# A nanobody at the helix and strand of a RelE/ParE toxin

A glutamate stands at the end of a largely hydrophobic stretch of helix in the target, a bacterial RelE/ParE family toxin from a type II toxin-antitoxin system. This helix and a neighbouring strand form most of the site addressed by a nanobody binder. All complexes here are models, and the binding outcomes are predicted from them rather than measured.

Target sequence: MKKLTPDVRRKVAAAILTLEEDPRPNGCKKLKDRDGYRIRVGDYRVIYEVFDRQLLVSVIELGHRSDVYD

Starting nanobody: QVQLQESGGGLVQAGGSLRLSCAASGGTISTYAMAWFRQAPGKAREFAAGINRNGDGTDYEDSVKGRFTISRDNAKNTMYLQMNSLKPEDTAVYYCAAIESSRGLYRLPAELYDYWGKGTQVTVSS

The two are predicted to dock like this:
């Protein structure tokens, strides 16, 4: 996985912190093959799960769009 | 500004137990999500356990679930990792990590944590 530049890291971190308050923002998508959601921040996607009853958020993955996984 | 320091590592025989501590200074941990990561020789740093700022949300990597317990005591400004039924595969440097959280965040990829300790060595002999 590519290292994040400081600017991208700041943007990704800010987006994740916003998920704590609004875990299903405009632009999020529910995943087809697994539990959880995806949002995009620049060229990165953030895969996360939400536990509404306890108001918990877990960020599972951070992936770059240019990375190809089969 | 938070500075983290791990302690409690050491040499232990398989089947034994250790309790790691992560003491914070320069700020309170009460607004931070925290985690333990570990790095075995020749391997990438891996998530082991995470805990939200209030202590009521936790997660564990599958290989440690049921054996490790993460906890925190915000009044003492310290996070803990109780490690039971230790195996040689648990041999690693253990790092604590922290990031400010407004509510229920309890697990992030390693790249996103802001503050890290210097690590404490855990060696499990057979």
């Amino acid at each position: 996985m590519k290292k994040l530049t400081p600017d991208v890291r700041r943007k990704v971190a800010a987006a994740i912190l916003t998920l704590e308050e609004d875990p299903r923002p405009n632009g999020c998508k529910k995943l087809k093959d697994r539990d959880g959601y995806r949002i995009r921040v620049g060229d990165y996607r953030v895969i996360y799960e939400v536990f509404d009853r306890q108001l918990l958020v877990s960020v599972i993955e951070l992936g770059h769009r240019s990375d190809v996984y089969d | 500004q938070v500075q983290l320091q791990e302690s409690g590592g050491g040499l232990v025989q398989a089947g034994g137990s250790l309790r790691l501590s992560c003491a914070a200074s320069g700020g309170t941990i009460s607004t931070y999500a925290m985690a333990w990561f570990r790095q075995a020789p020749g391997k990438a740093r891996e998530f082991a356990a995470g805990i939200n700022r209030n202590g009521d949300g936790t997660d564990y990597e599958d290989s440690v679930k049921g054996r490790f317990t993460i906890s925190r005591d915000n009044a003492k400004n310290t996070m803990y990792l109780q490690m039971n039924s230790l195996k040689p595969e648990d041999t690693a440097v253990y790092y604590c990590a922290a990031i400010e959280s407004s509510r229920g965040l309890y697990r992030l990829p390693a790249e996103l944590y802001d503050y890290w300790g210097k690590g404490t060595q855990v060696t499990v002999s057979s």

Numbering runs sequentially along each chain, without an antibody numbering scheme. Replacements are always in the binder, and each mutant is made from and compared with the best design so far, called the reference.

Initially, CDR3 dominates the interface. It hydrogen-bonds to that glutamate, target E20, pairs its backbone with target V57 and V59, and forms a salt bridge with target R9.

## 1. N52E and E100P

In the starting design, N52 of CDR2 grazes target L56, and E100 of CDR3 grazes target L17. Replacing both is predicted to be deleterious, and the reference stands. The mutant cannot be placed reliably on the toxin. Such faint original contacts explain little, although proline may restrict the shape of CDR3.

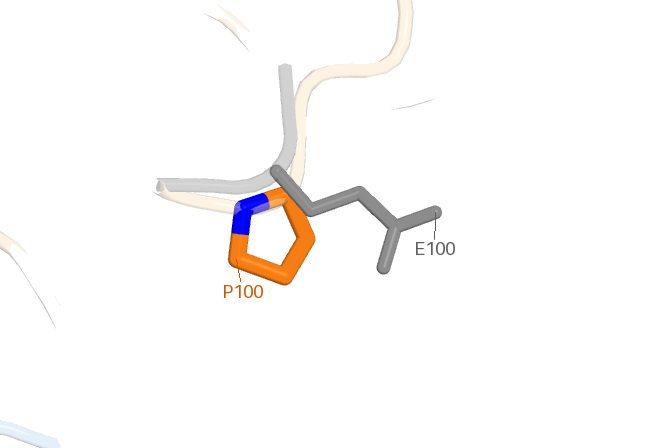
E100P, with the old side chain gray and the new one orange; target residues, blue in close-ups, are too distant to be drawn here. Only one of the repeated predictions is pictured each time, with dashes for its possible hydrogen bonds; the description keeps to bonds found in a majority of the models.

## 2. Y106F and R107I

Both residues belong to CDR3. Y106 lies against target F51, L56, V57 and S58 and pairs its backbone with V57, while R107 pairs with target V59. Computed binding goes down, so neither replacement is kept. No dependable arrangement emerges. Phenylalanine lacks only the hydroxyl, whereas isoleucine exchanges a flexible, charged side chain for a branched one; either could be responsible.

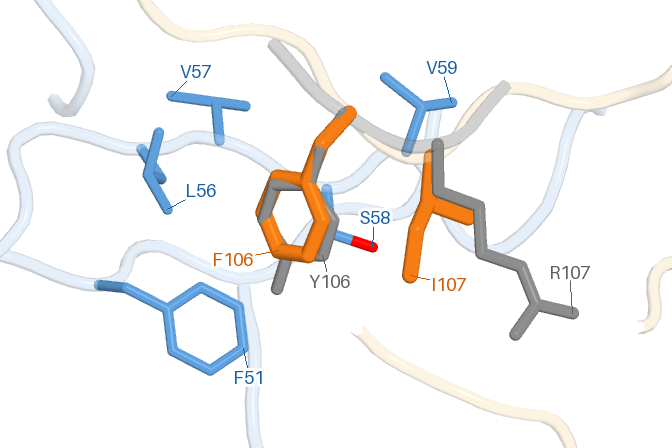
Y106F and R107I beside target F51, L56, V57, S58 and V59.

## 3. N52K and D59P

These replacements fall in CDR2, where N52 brushes target L56 and binder D59 has no lasting partner. The pair is predicted to be deleterious and is discarded. The model leaves the binding mode unresolved, and the contacts offer no clear cause. Proline, which cannot donate a backbone hydrogen bond, might disturb the nanobody's own structure.

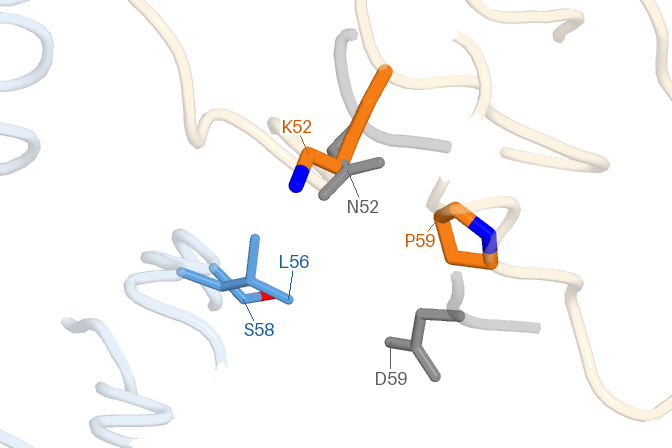
N52K and D59P near target L56 and S58.

## 4. S102T and L112G

In CDR3, S102 hydrogen-bonds to target E20 through its backbone and also bonds to E21. L112 rests on target V12 and L62. With both replaced, computed binding falls, and the starting design remains the reference. The mutant's position is uncertain. Threonine retains a hydroxyl, so the loss of leucine's hydrophobic surface is a plausible, though unseparated, cause.

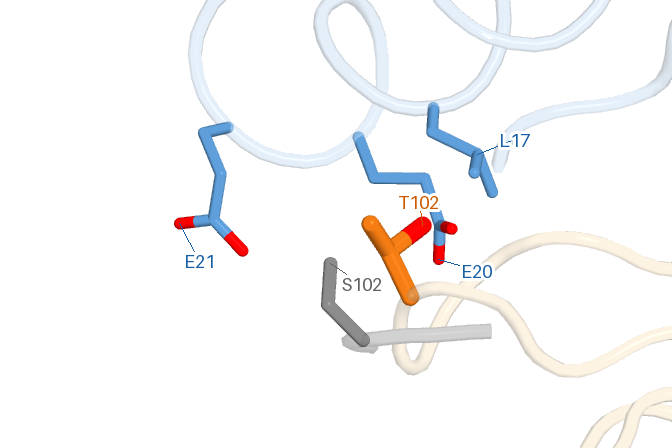
S102T, overlaid on the earlier pose, with target L17, E20 and E21.

## 5. Y106A and P109L

Y106 covers the target surface around F51 and L56, while P109, further along CDR3, meets target V59 and E61. This combination is predicted to be beneficial and becomes the reference.

A106 retains contact with target L56 and the backbone pairing with V57, and L109 reaches target E61 and L62. CDR2 engages as well: N52 meets target L56, and binder D59 hydrogen-bonds to target S58, which R107 now also touches. L105 loses its bond to target E20, and L112 leaves target L62. Removing the ring may let CDR2 approach the strand, but leucine's longer reach could equally contribute.

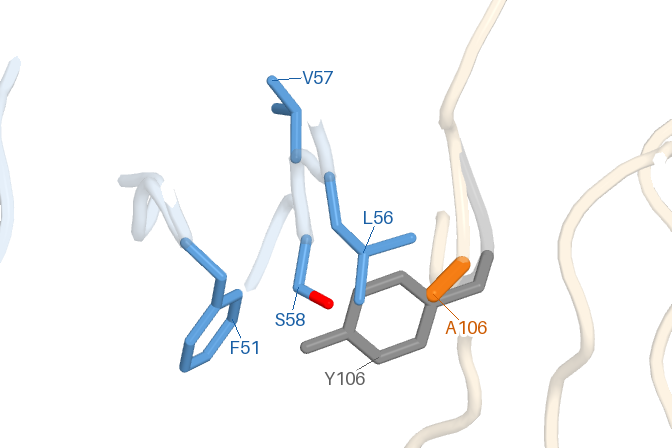
Y106A with target F51, L56, V57 and S58.

## 6. A33L and G57R

A33 in CDR1 has no persistent target contact, and G57 in CDR2 only skims target L56. Computed binding goes up, and both replacements are carried forward.

Binder R57 lies along target L55 and hydrogen-bonds to its backbone, while L33 lightly touches target L17 and E20. Binder D59 trades its bond to target S58 for contact with L56, which N52 relinquishes, and S102 loses its backbone bond to target E20. CDR3 also shifts register: L105 now meets target L56 and pairs with V57, leaving A106 facing E20. Arginine suits an exposed backbone because it combines a long nonpolar stem with hydrogen-bond donors, although its effect is not separated from that of L33.

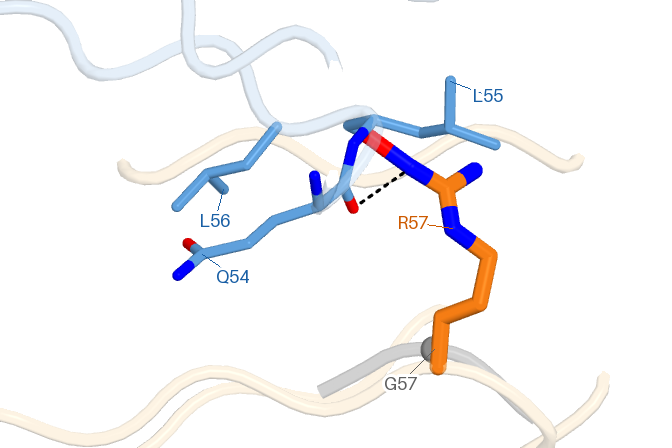
G57R with target Q54, L55 and L56, the old binder overlaid on the new pose.

## 7. R53S and D114P

Binder R53 in CDR2 makes no regular contact, whereas D114 in CDR3 forms the salt bridge with target R9. The mutant is predicted to be strongly deleterious and is set aside.

S53 remains unengaged, and P114 merely grazes target R9. Binder R57 moves from target L55 to L56, which binder D59 leaves. New backbone bonds from S102 to target E20 and from G104 to target V57 evidently do not compensate. Losing the charge pair is the likeliest reason, though an indirect role for R53 remains possible.

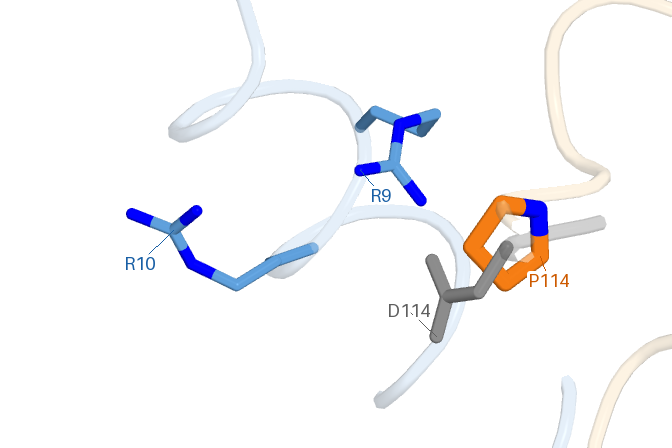
D114P beside target R9 and R10.

## 8. L105V and A106D

L105 touches target L56 and pairs with V57, and its CDR3 neighbour A106 sits against target E20. Computed binding drops sharply, leaving the reference unchanged. No trustworthy complex results. Aspartate would bring a negative charge next to the target's glutamate, and the shorter valine may cover L56 less well.

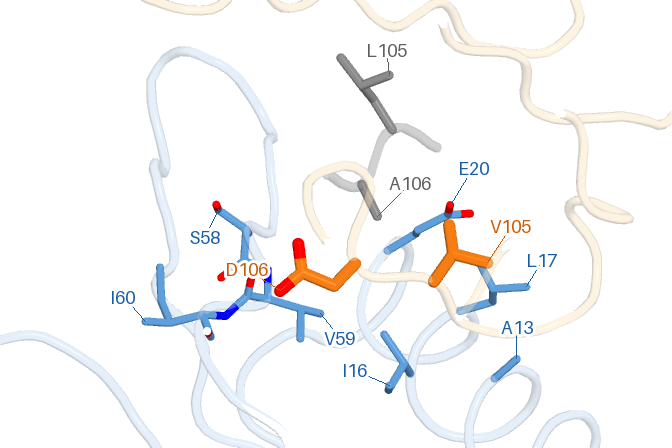
L105V and A106D, overlaid on the earlier pose, with target residues including I16, L17, E20 and V59.

## 9. S102G and A106Y

S102 hydrogen-bonds to target E20 and E21, and A106 contacts E20 with its small side chain. Together these CDR3 replacements are predicted to be beneficial, and the mutant takes over as the reference.

Y106 nestles among target I16, L17, E20 and V57, hydrogen-bonding to E20 and to the backbone of L17 and E20. G102 keeps only a slight touch on E20. R103 gains a backbone bond to that glutamate, while Y113 loses one to target R9.

Tyrosine thus returns to its original sequence position in a different environment, between helix and strand. Its ring and hydroxyl suit this mixed surface, which may explain why both removing and restoring it accompany predicted gains. Glycine's flexibility may also help.

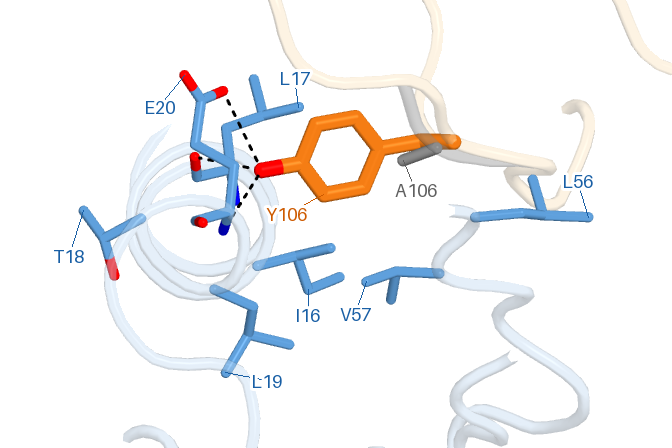
A106Y among target residues including I16, L17, E20 and V57.

## 10. R107L and D114G

In CDR3, R107 pairs its backbone with target V57 and V59 and leans on S58, while D114 pairs its charge with target R9. A large fall in computed binding follows, and the reference is retained. The model finds no convincing placement. Glycine, like proline earlier, cannot form the salt bridge. Leucine could in principle preserve the backbone bonds, but may suit the polar S58 less well.

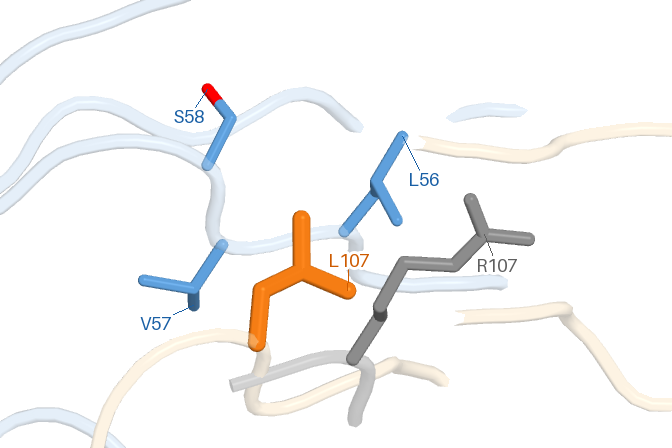
R107L beside target L56, V57 and S58.

## 11. R57F and S101Y

Binder R57 in CDR2 contacts target L55 and bonds to its backbone; S101 in CDR3 abuts target L17. The two aromatic replacements are predicted to be highly deleterious and go no further. How this mutant would sit is unclear. Phenylalanine cannot supply arginine's side-chain hydrogen bond, and tyrosine may be too large for the space against the helix.

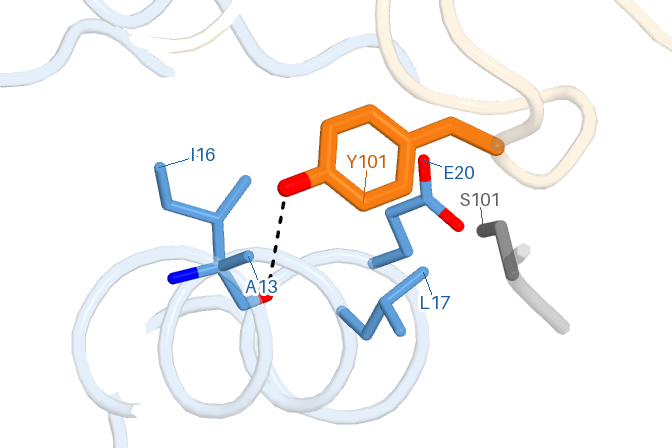
S101Y with target A13, I16, L17 and E20.

## 12. G104F and Y106L

G104 offers a backbone hydrogen bond to target E20, and Y106 spans the target's helix and strand. Computed binding goes down steeply, so the reference keeps both CDR3 residues.

F104 preserves the bond to target E20, touches L55 and pairs with V57. L106 leaves the helix for target L56 and backbone pairing with V57, resembling the earlier register. L105 gains target I16 and G102 bonds to E20, but binder R57 slips from target L55 to L56, and binder D59 loses L56. The added hydrophobic contacts apparently cannot make up for the tyrosine's network and the disturbed CDR2.

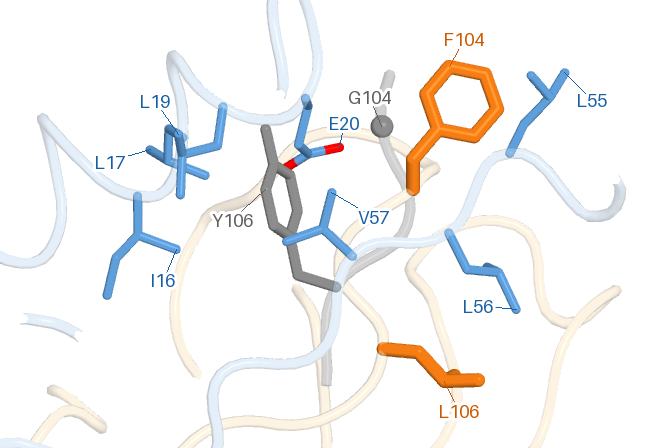
Y106L and G104F with target residues including I16, L17, E20, L55, L56 and V57.

## 13. G102E and G104D

Both CDR3 glycines lie by target E20, G102 brushing it and G104 bonding to it through the backbone. The prediction is strongly deleterious, and the glycines stay. No well-defined complex is obtained. Carboxylates here would probably repel the glutamate, and side chains may also hinder the loop's turn.

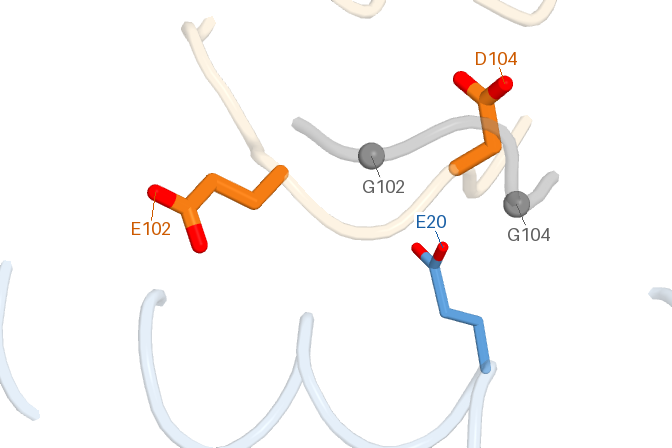
G104D and G102E, overlaid on the earlier pose, near target E20.

## 14. I99T and L108I

I99 rests against target L17 and L108 against target V59, both hydrophobic contacts made by CDR3. Computed binding declines markedly, and the mutant is dropped. Its orientation on the toxin is undetermined. Threonine shortens one side chain and makes it polar, while isoleucine moves the other's branch toward the backbone; either might spoil a close fit.

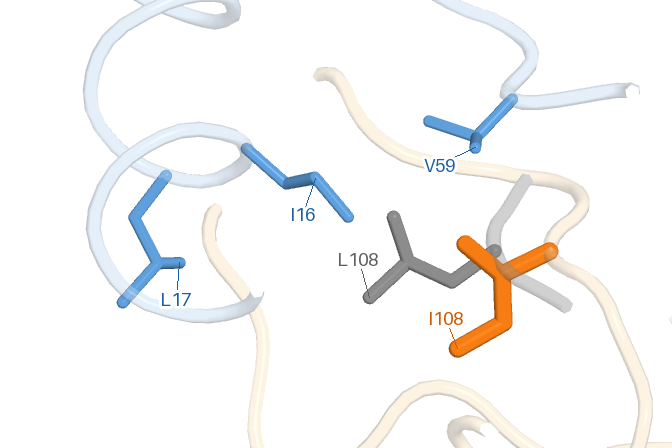
L108I with target I16, L17 and V59.

## 15. R57T and L105Q

Binder R57 in CDR2 holds target L55, and L105 in CDR3 covers the adjacent target L56 while pairing with V57. These replacements are predicted to be severely deleterious and are not adopted. The model settles on no credible binding mode. Threonine is probably too short to reach the L55 backbone, and glutamine sets a polar amide against a leucine.

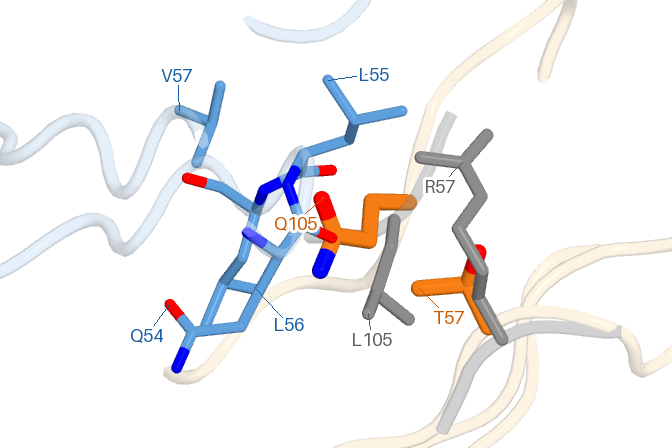
L105Q and R57T, overlaid on the earlier pose, with target Q54, L55, L56 and V57.

## 16. G102N and L105Q

G102 lies at the fringe of target E20, and L105 again starts against target L56 and V57. Computed binding is much lower, so the reference holds. Once more the placement is unreliable. Both mutants containing L105Q fare badly, consistent with a preference for leucine here, although each carries another replacement.

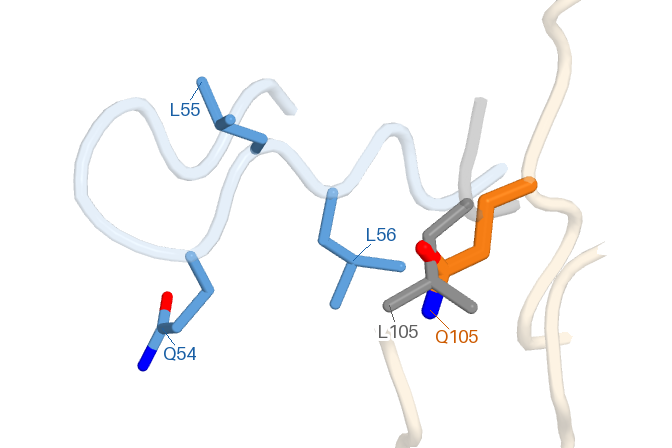
L105Q, overlaid on the earlier pose, with target Q54, L55 and L56.

## What the predictions favor

The best design overall is mutant 9. It differs from the start by A33L, G57R, S102G and P109L, with Y106 removed and later restored. Its predicted binding is far better than the starting design's, although the modelled interface is only moderately certain.

Final nanobody: QVQLQESGGGLVQAGGSLRLSCAASGGTISTYLMAWFRQAPGKAREFAAGINRNGDRTDYEDSVKGRFTISRDNAKNTMYLQMNSLKPEDTAVYYCAAIESGRGLYRLLAELYDYWGKGTQVTVSS

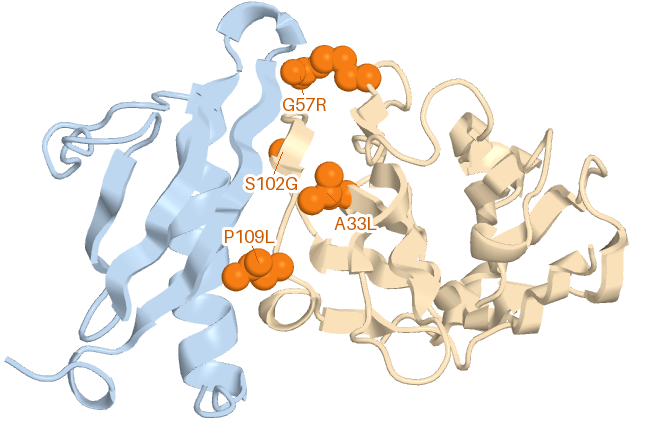
The final complex, with the target pale blue, the binder pale orange and side chains that differ from the start as orange spheres.

Because the replacements come in pairs, individual preferences are inferences. Along the target's strand, the predictions favor backbone pairing of binder L105 and R107 with V57 and V59. Leucines at binder positions 105, 108 and 109 cover target L56 and the stretch from V59 to E61. A long hydrogen-bond donor, arginine at binder position 57, reaches the backbone of target L55.

At the helix, they favor a tyrosine at binder position 106, positioned to touch target I16 and L17 while bonding to E20. Hydrophobic I99 and small S101 flank target L17, and glycines at 102 and 104 accompany backbone bonds from the loop to target E20. An acid at binder position 114 complements target R9.

The changes to avoid, on these predictions, are acids near target E20, added bulk at binder positions 101 and 104, polar substitutes for binder I99 and L105, and loss of binder R57, R107 or the D114 salt bridge.